Substitutions in a nanobody against a flavobacterial adhesin head protein

The starting design was a 123-residue nanobody set against the strands and loops of a putative auto-transporter adhesin head GIN domain-containing protein from Flavobacteriia. All structures and binding outcomes here were computed predictions, untested by experiment.

Target sequence: MKKLTLLLILFSATLFAQEPITTKLGDFNTVKVFNGLTVELKKSSGSKIEISGSQAEDVSVINSDGILKIRLKFPESFIAEDVKIVLHYAHDIAVLDANEGASIVSDEAIKQQHLEVRTQEGAKIKLDIDTKYLSVKSVSGGIISLTGVTESQTVEATTGGIYSAYGLQSKQAVVTSASGANVEVKASELLDANVRFGGSIYYKGTPEVLKTKIMIGGTIKDKN

Starting nanobody: QVQLQESGGGLVQAGGSLRLSCAASERTFDIAIVGWFRQAPGREREFLAQIFWGGGRTYYAESVKDRTTISRDNAKNTVYLEMNNLNADDTGIYFCAAKLNVLTPGRGPKAYWGQGTQVTVSS

In silico complex, binder last:
């Protein structure tokens, strides 16, 4: 009775006003966003998601074995125009993955030991981070912009992927850029840079060890 | 901000084809998705197809997917819609729309619409 009554109240609220739909979530460590949706991350004591706007009911949120997928119930990404999504996370998120023109942002720094950030198909992720181990993958015109600090990062950008991280202080960076991708990094101890097929890597810092390889066109350039 | 201009509309014979273009303004923006819609008089706007800017993945409305193709030319900032085997029910104003990635926290993507181009299918 209470759960049915709550469901009816929430349904009625979405018909008459643009109040947030708030859903408690189980534990998750992977977030995947699709369909041009923009998700704002917010650290909180409990895991929940807040969805507002006149089309909030068109957003699907499914947590399957710790993999949280946020997408539209329909493939028409233009109905997400009037949708605002705030994802509250209580525990470290190991993987942030934006697809299909989606965006993931936060106005707070992400502080944790491990983080993997992925974009594809025109998606964008912009974060300030404080990590020890970072993995970055940007493909198919995806864009990743990171600031803050990490100890070690592994970067793969391909097929026009973009990684903008001059503002990310790192000690060690292992970087691959291929197929017209563009990478900007800063490293203080090690930079291992590999470009292929017209990829570009631009770096700042004075790494104690610099390893470079260029295959079949491309650019690796000091931008200090 | 983004300005979209559809072209290629007009009178088409039943059983024929349409080929529409949607050109984005010379000012480059972070376009994430481009879609095509149509609207018959007195009816709501109907989704037809969309294409993701970065990867070129496409989605089609079920009602038209077997005779419709959306494609993109990145160098020309132009998206195309082709539809075959037209009938009278395909008459209407055809619109393109672009959705931009917006990185402002707490805001959804912003969509921009073209003015539309009339397609009329004669029997």
């Amino acid at each position: 009775m209470k759960k049915l009554t709550l469901l009816l109240i929430l349904f009625s609220a979405t018909l008459f006003a643009q109040e947030p739909i708030t859903t408690k979530l189980g534990d998750f460590n992977t977030v995947k966003v699709f369909n041009g949706l923009t998700v704002e991350l917010k650290k909180s004591s409990g895991s929940k998601i807040e969805i507002s706007g006149s089309q909030a009911e068109d957003v699907s949120v499914i947590n399957s074995d710790g993999i949280l997928k946020i997408r539209l119930k329909f493939p028409e990404s233009f109905i997400a125009e009037d949708v605002k999504i705030v994802l509250h996370y209580a525990h470290d998120i190991a993987v942030l993955d934006a697809n299909e023109g989606a965006s993931i942002v936060s106005d707070e720094a992400i502080k944790q030991q491990h983080l993997e950030v992925r974009t594809q198909e025109g998606a964008k992720i912009k974060l300030d981070i404080d990590t020890k181990y970072l993995s970055v993958k940007s493909v198919s015109g995806g864009i990743i912009s990171l600031t803050g600090v990490t100890e070690s990062q592994t970067v793969e950008a391909t097929t026009g992927g973009i990684y903008s991280a001059y503002g990310l202080q790192s000690k060690q960076a292992v970087v691959t850029s291929a197929s017209g991708a563009n990478v900007e990094v800063k490293a203080s101890e090690l930079l291992d840079a590999n470009v292929r097929f017209g990829g570009s890597i631009y770096y700042k810092g004075t790494p104690e060890v610099l390893k470079t390889k260029i295959m079949i066109g491309g650019t690796i350039k000091d931008k200090n | 901000q983004v300005q979209l201009q559809e072209s290629g509309g007009g009178l088409v014979q039943a059983g024929g084809s349409l080929r529409l273009s949607c050109a984005a303004s010379e000012r480059t923006f972070d376009i994430a998705i481009v879609g095509w819609f149509r609207q018959a008089p007195g009816r709501e706007r109907e989704f037809l197809a969309q294409i993701f800017w970065g990867g070129g993945r496409t989605y089609y409305a079920e009602s038209v997917k077997d005779r419709t193709t959306i494609s993109r030319d990145n160098a020309k900032n132009t998206v195309y819609l082709e539809m075959n085997n037209l009938n009278a029910d395909d008459t209407g104003i055809y619109f393109c729309a672009a959705k931009l990635n917006v990185l402002t926290p707490g805001r959804g993507p912003k969509a921009y619409w073209g003015q539309g181009t009339q397609v009329t299918v004669s029997s």

Numbering ran sequentially along each chain, without an antibody scheme. Binder Ile33, Phe37, Gln50 and Lys99 gathered around target Phe78. Binder Arg57 formed salt bridges with target Glu100 and Glu121, as did binder Asp30 with target Lys124. In the third binding loop, CDR3, Leu103 lay against target Val105, Lys124 and Lys126. Each round modified the best design so far, called the parent sequence.

Round 1 changed aspartate 30 to glutamate and glycine 55 to alanine, after which predicted binding was about as strong as before. Binder Asp30 had paired with target Lys124, while Gly55 had grazed target Glu121 and Ser140. The variant could not be placed reliably, so its contacts were unknown, and the parent sequence was kept.

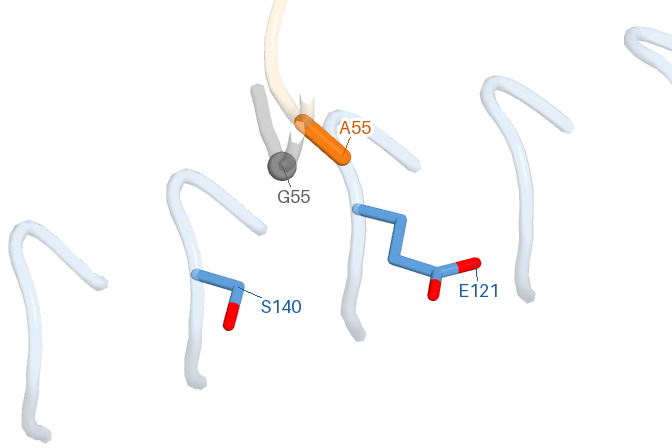
Glycine 55 to alanine beside target Glu121 and Ser140, with the old residue gray, the new one orange and the target's residues blue. In every panel, a dashed line is a polar contact in that particular model; only those that persist from model to model count as bonds in the text.

In round 2, changing leucine 100 to valine and lysine 110 to arginine greatly strengthened predicted binding. Neither CDR3 position held a steady target contact before or after. Elsewhere, the backbone of binder Phe29 gained a hydrogen bond to target Lys124, and binder Asn101 exchanged its bond to target Gly122 for bonds to Gly101 and Ser103. The pair may have acted indirectly, through loop shape. Both were carried forward.

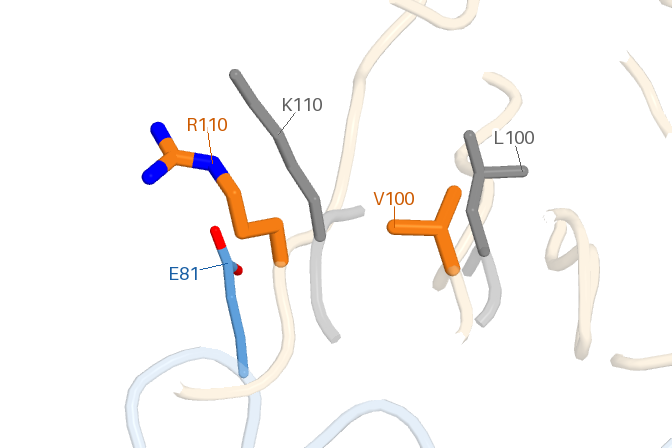
Leucine 100 to valine and lysine 110 to arginine, with target Glu81.

Round 3, lysine 99 to arginine, rendered the nanobody a far weaker predicted binder. This CDR3 lysine had rested against target Gly36 and Phe78 and hydrogen-bonded to the backbone of Ser77. Arginine kept the charge, so its broader tip may have fitted poorly in this particular parent sequence, but no trustworthy structure emerged to show it. Lysine stayed.

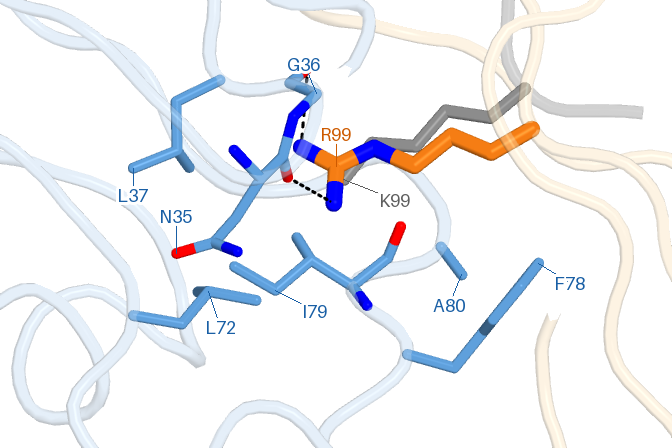
Lysine 99 to arginine among target Gly36, Leu72, Phe78 and Ile79.

Round 4 changed glycine 54 to valine and proline 109 to serine, and of the two designs, the variant was the better predicted binder. In CDR2, Val54 settled against target Glu121 and Gly122, which glycine had only brushed. In CDR3, Ser109 replaced proline's glancing contacts with hydrogen bonds to target Thr38 and the backbone of Val83. Unlike proline, serine offered both a hydroxyl and a backbone NH. Either substitution could have helped, and both were kept.

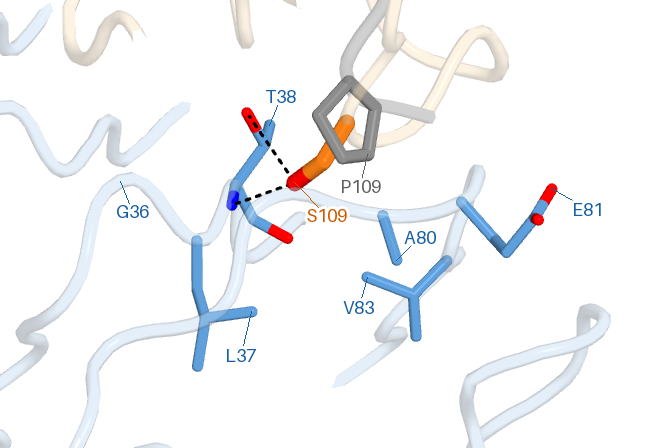
Proline 109 to serine near target Gly36, Thr38 and Val83.

Round 5 tested aspartate 30 to threonine with arginine 57 to glycine, which in the computation looked like a large downgrade. Binder Thr30 scarcely reached target Lys124, and Gly57 had no lasting contact where arginine had engaged target Glu100 and Glu121. Losing salt bridges at both positions was the likely cause, though their shares could not be separated. The pair was dropped.

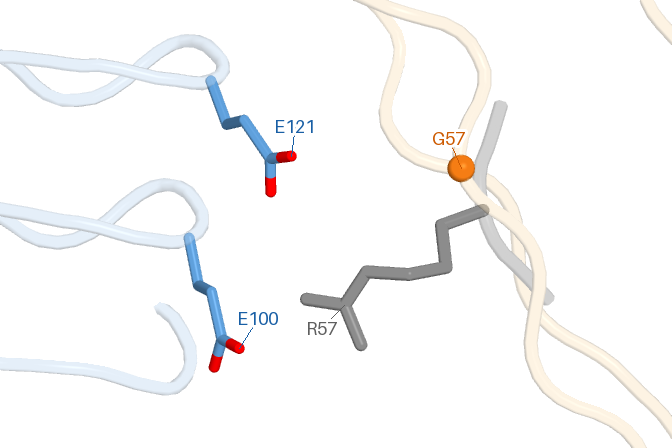
Arginine 57 to glycine opposite target Glu100 and Glu121.

In round 6, arginine 57 to leucine and proline 105 to leucine pushed predicted binding sharply downward. Leucine could not supply the charge that had suited target Glu100 and Glu121. Nor had it the rigid ring of binder Pro105, which had lain along target Val105, Ser106 and Asp107. These remained possible reasons only, since the rejected variant had no dependable placement.

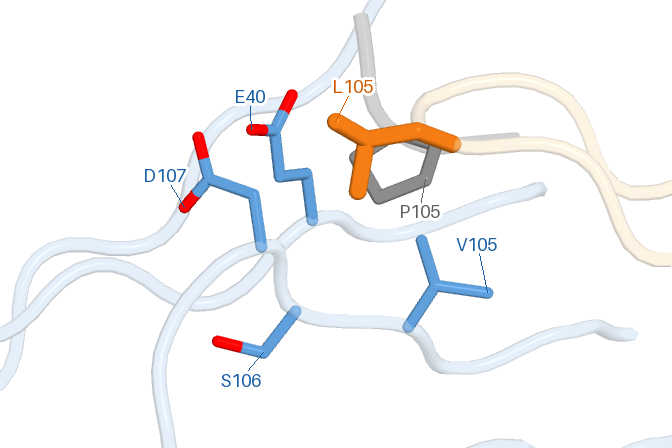
Proline 105 to leucine near target Glu40, Val105, Ser106 and Asp107.

Following round 7, asparagine 101 to serine, the nanobody was predicted to bind more strongly. Binder Asn101 had hydrogen-bonded to target Gly101 and Ser103 and leaned on Lys124. Serine bonded to target Gly36, Thr38 and Ser103 and, through its backbone, to Lys124. Binder Lys99 also gained bonds to target Gln55 and the Phe78 backbone. A shorter polar side chain apparently let CDR3 nestle closer, and Ser101 joined the parent sequence.

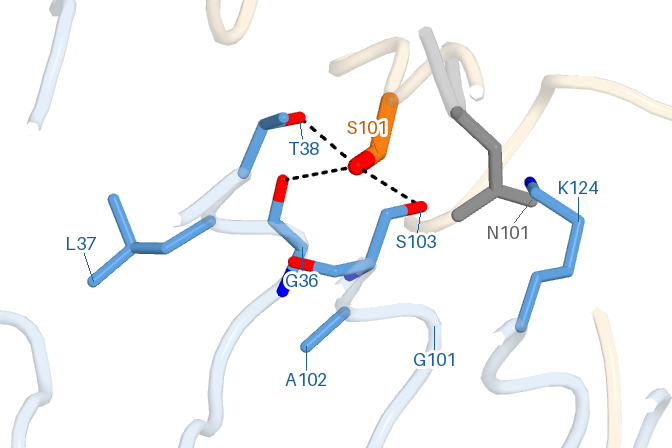
Asparagine 101 to serine among target Gly36, Thr38, Ser103 and Lys124.

Round 8, isoleucine 33 to valine, weakened modelled binding. In CDR1, isoleucine had spanned target Asn35, Phe78 and Ile79, whereas valine, one carbon smaller, reached only Ile79. Binder Phe52 also lost target Phe78. A few new contacts elsewhere seemingly could not repay the thinner cover over this hydrophobic patch, so isoleucine remained.

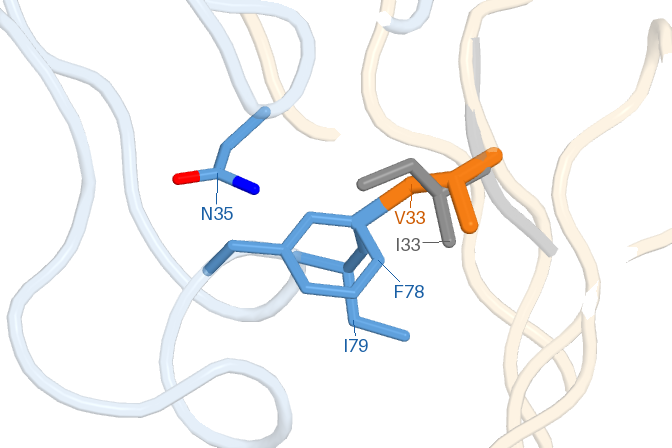
Isoleucine 33 to valine beside target Asn35, Phe78 and Ile79.

In round 9, alanine 111 to valine rendered the nanobody less potent in predicted binding. Both residues touched target Glu81 and made a backbone hydrogen bond to Asp82, so local contacts did not explain the result. Binder Ile33, Gln50 and Phe52, however, lost contacts with target Ile79, Pro75 and Phe78, respectively, suggesting that the extra bulk shifted this parent sequence on the target loop. Alanine was retained.

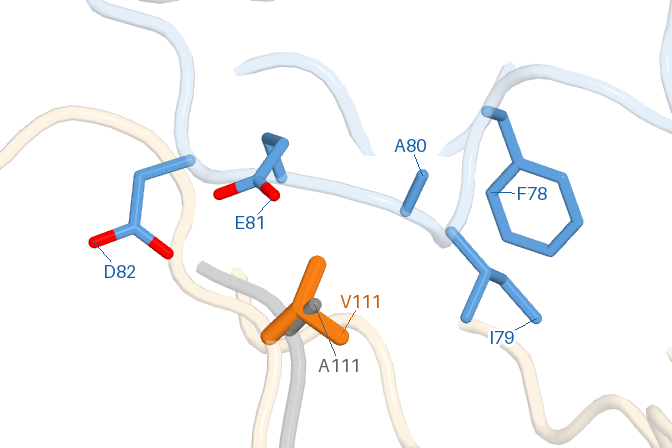
Alanine 111 to valine along target Phe78 through Asp82.

Round 10 combined valine 100 to isoleucine, serine 101 to phenylalanine and arginine 110 to asparagine. Of the two designs, the parent sequence was by far the better predicted binder, and it stayed. Binder Val100 had hardly met the target, but Ser101 had held several hydrogen bonds, and Arg110 by now formed a salt bridge with target Asp82. Crowding by phenylalanine and loss of charge were both plausible, although the variant's position was too uncertain to tell.

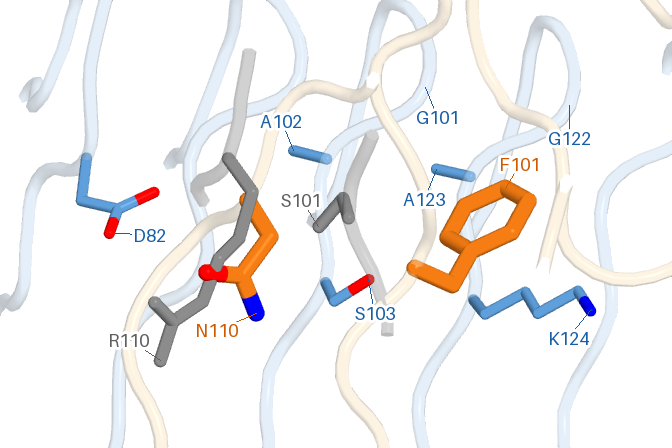
Serine 101 to phenylalanine and arginine 110 to asparagine, with target Asp82, Ser103 and Lys124.

Round 11 tried valine 54 to glycine with leucine 103 to isoleucine, and the modelled result looked like a large step down. Glycine gave up valine's packing against target Glu121 and Gly122, while Ile103 kept leucine's partners, target Val105, Lys124 and Lys126. That pointed toward position 54, though isoleucine's different branching might also have mattered. Neither was kept.

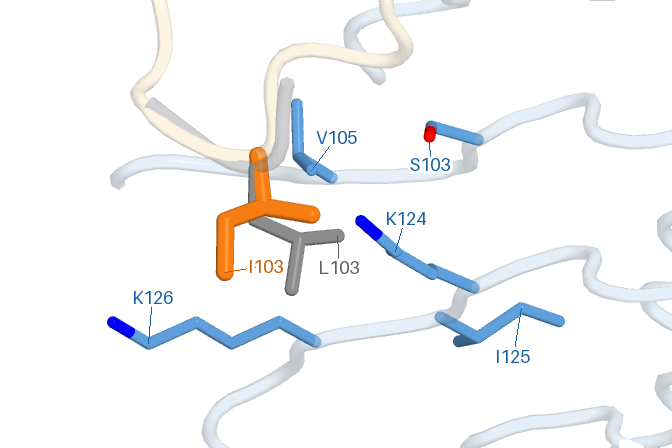
Leucine 103 to isoleucine against target Val105, Lys124 and Lys126.

In round 12, glycine 35 to isoleucine and alanine 111 to tyrosine drove expected binding steeply downward. Binder Gly35 had just reached target Ile79, and Ala111 had adjoined target Glu81 and Asp82. Two much larger side chains may have left that loop too little room, but no reliable complex was obtained. The parent sequence stood.

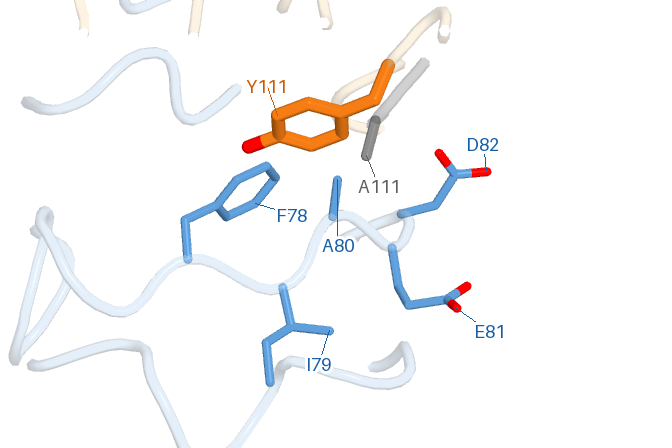
Alanine 111 to tyrosine near target Ile79, Glu81 and Asp82.

Following valine 54 to glycine and arginine 110 to histidine in round 13, the nanobody was predicted to bind far more weakly. Packing against target Glu121 and Gly122 again faded, and histidine, shorter than arginine and mostly neutral, lost the salt bridge to target Asp82. Either loss could have contributed, and both substitutions were discarded.

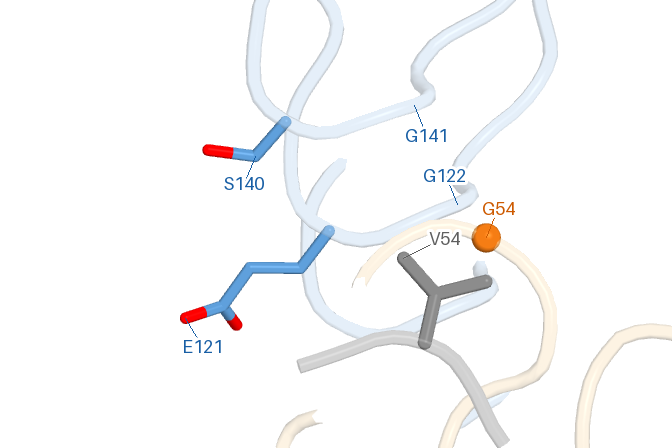
Valine 54 to glycine beside target Glu121, Gly122, Ser140 and Gly141.

Round 14 changed glutamine 50 to phenylalanine, lysine 99 to arginine and alanine 111 to valine, which together strengthened predicted binding. Binder Phe50 kept glutamine's contact with target Phe78 and replaced its hydrogen bond to the Pro75 backbone with packing, a natural role for a ring beside two nonpolar residues. Arg99 preserved lysine's hydrogen bonds while touching target Leu72 in place of Ile79, and Val111 added contacts with target Ile79 and Ala80.

All three were carried forward, although Arg99 and Val111 had each fared worse alone in earlier parent sequences. Since all three met the same target loop, they may have accommodated one another, and the substitutions adopted since round 3 might also have helped arginine.

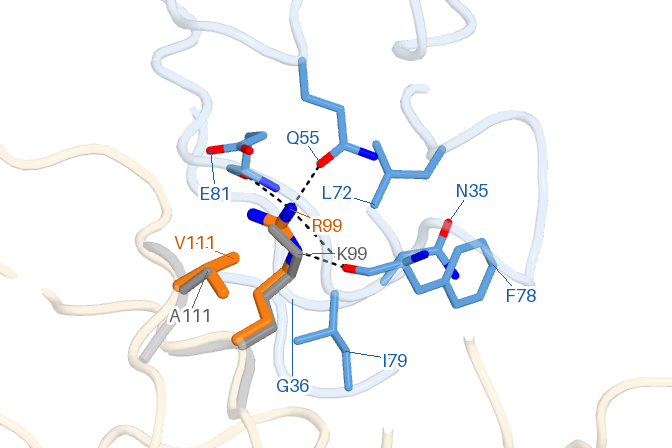
Lysine 99 to arginine and alanine 111 to valine, with target Gln55, Leu72, Phe78, Ile79 and Glu81.

In round 15, alanine 32 to glutamine, valine 54 to arginine and serine 101 to histidine rendered predicted binding much weaker. Binder Ala32 had sat against target Gly101, Val54 against target Glu121 and Gly122, and Ser101 against target Gly36. Residues so close to the target backbone probably had little space to grow, though the variant gave no credible arrangement to inspect. It was set aside.

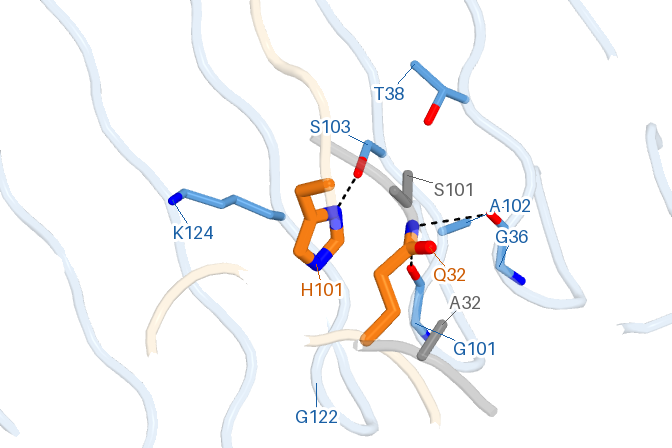
Serine 101 to histidine and alanine 32 to glutamine near target Gly36, Thr38, Gly101 and Ser103.

Round 16 changed isoleucine 33 to valine, valine 54 to glycine and serine 101 to asparagine. Between variant and parent sequence, the prediction strongly preferred the parent, which was retained. Binder Val33 lost target Asn35 and Phe78, and Gly54 only skimmed target Glu121 and Gly122. Asn101 still made several hydrogen bonds, but these apparently could not offset the lost packing.

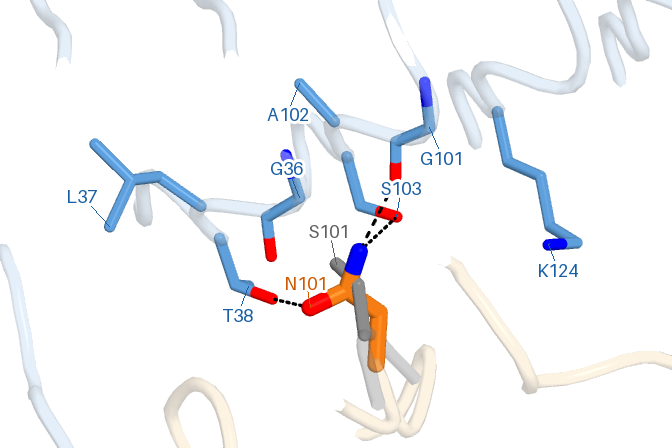
Serine 101 to asparagine among target Gly36, Thr38, Gly101 and Ser103.

Round 17 examined phenylalanine 29 to histidine and glycine 35 to asparagine, a pair that looked like a downgrade in the computation. Binder Phe29 had lain against target Lys124 and Ile143, whereas the more polar histidine found no stable partner. The new asparagine, like the glycine, made only faint contact. Lost hydrophobic packing was a plausible cause, and neither substitution was adopted.

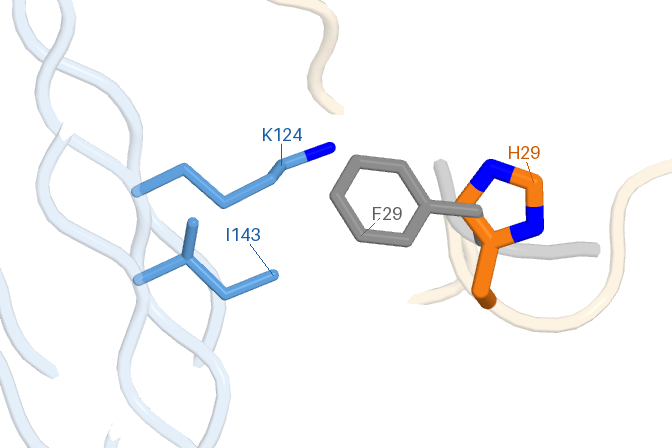
Phenylalanine 29 to histidine beside target Lys124 and Ile143.

The best design overall came from round 14 and carried Phe50, Val54, Arg99, Val100, Ser101, Ser109, Arg110 and Val111. Its interface was modelled with confidence, and its predicted binding far exceeded that of the starting design.

Final nanobody: QVQLQESGGGLVQAGGSLRLSCAASERTFDIAIVGWFRQAPGREREFLAFIFWVGGRTYYAESVKDRTTISRDNAKNTVYLEMNNLNADDTGIYFCAARVSVLTPGRGSRVYWGQGTQVTVSS

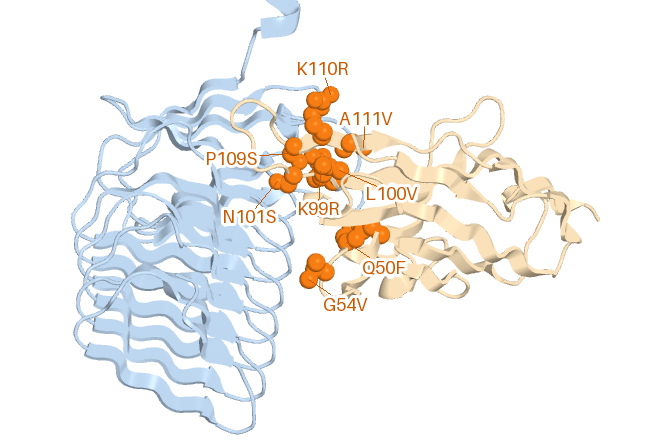
The whole final complex, with the target pale blue, the binder pale orange and side chains that differ from the start as orange spheres.

Against this target, the predictions favored hydrophobic cover over the loop bearing Pro75, Phe78 and Ile79, supplied by binder Ile33 and aromatic residues at 37, 47, 50, 52 and 59. Further nonpolar contacts came from binder Phe29, Val54 and Leu103. Positive charge suited the acidic patches, with binder Arg57 facing target Glu100 and Glu121, and binder Arg110 facing target Asp82. Near target Gly36 and Thr38, the preferred designs carried small hydrogen-bonding serines at binder positions 101 and 109, with the clearest evidence for 101. Binder Phe50, Arg99 and Val111 were supported only as a set.

The predictions disfavored shortening binder Ile33. They also went against combinations that removed the charge at binder position 57 or 110, returned 54 to glycine, made 29 more polar, or placed bulky side chains at 32, 35 or 101 or a tyrosine at 111.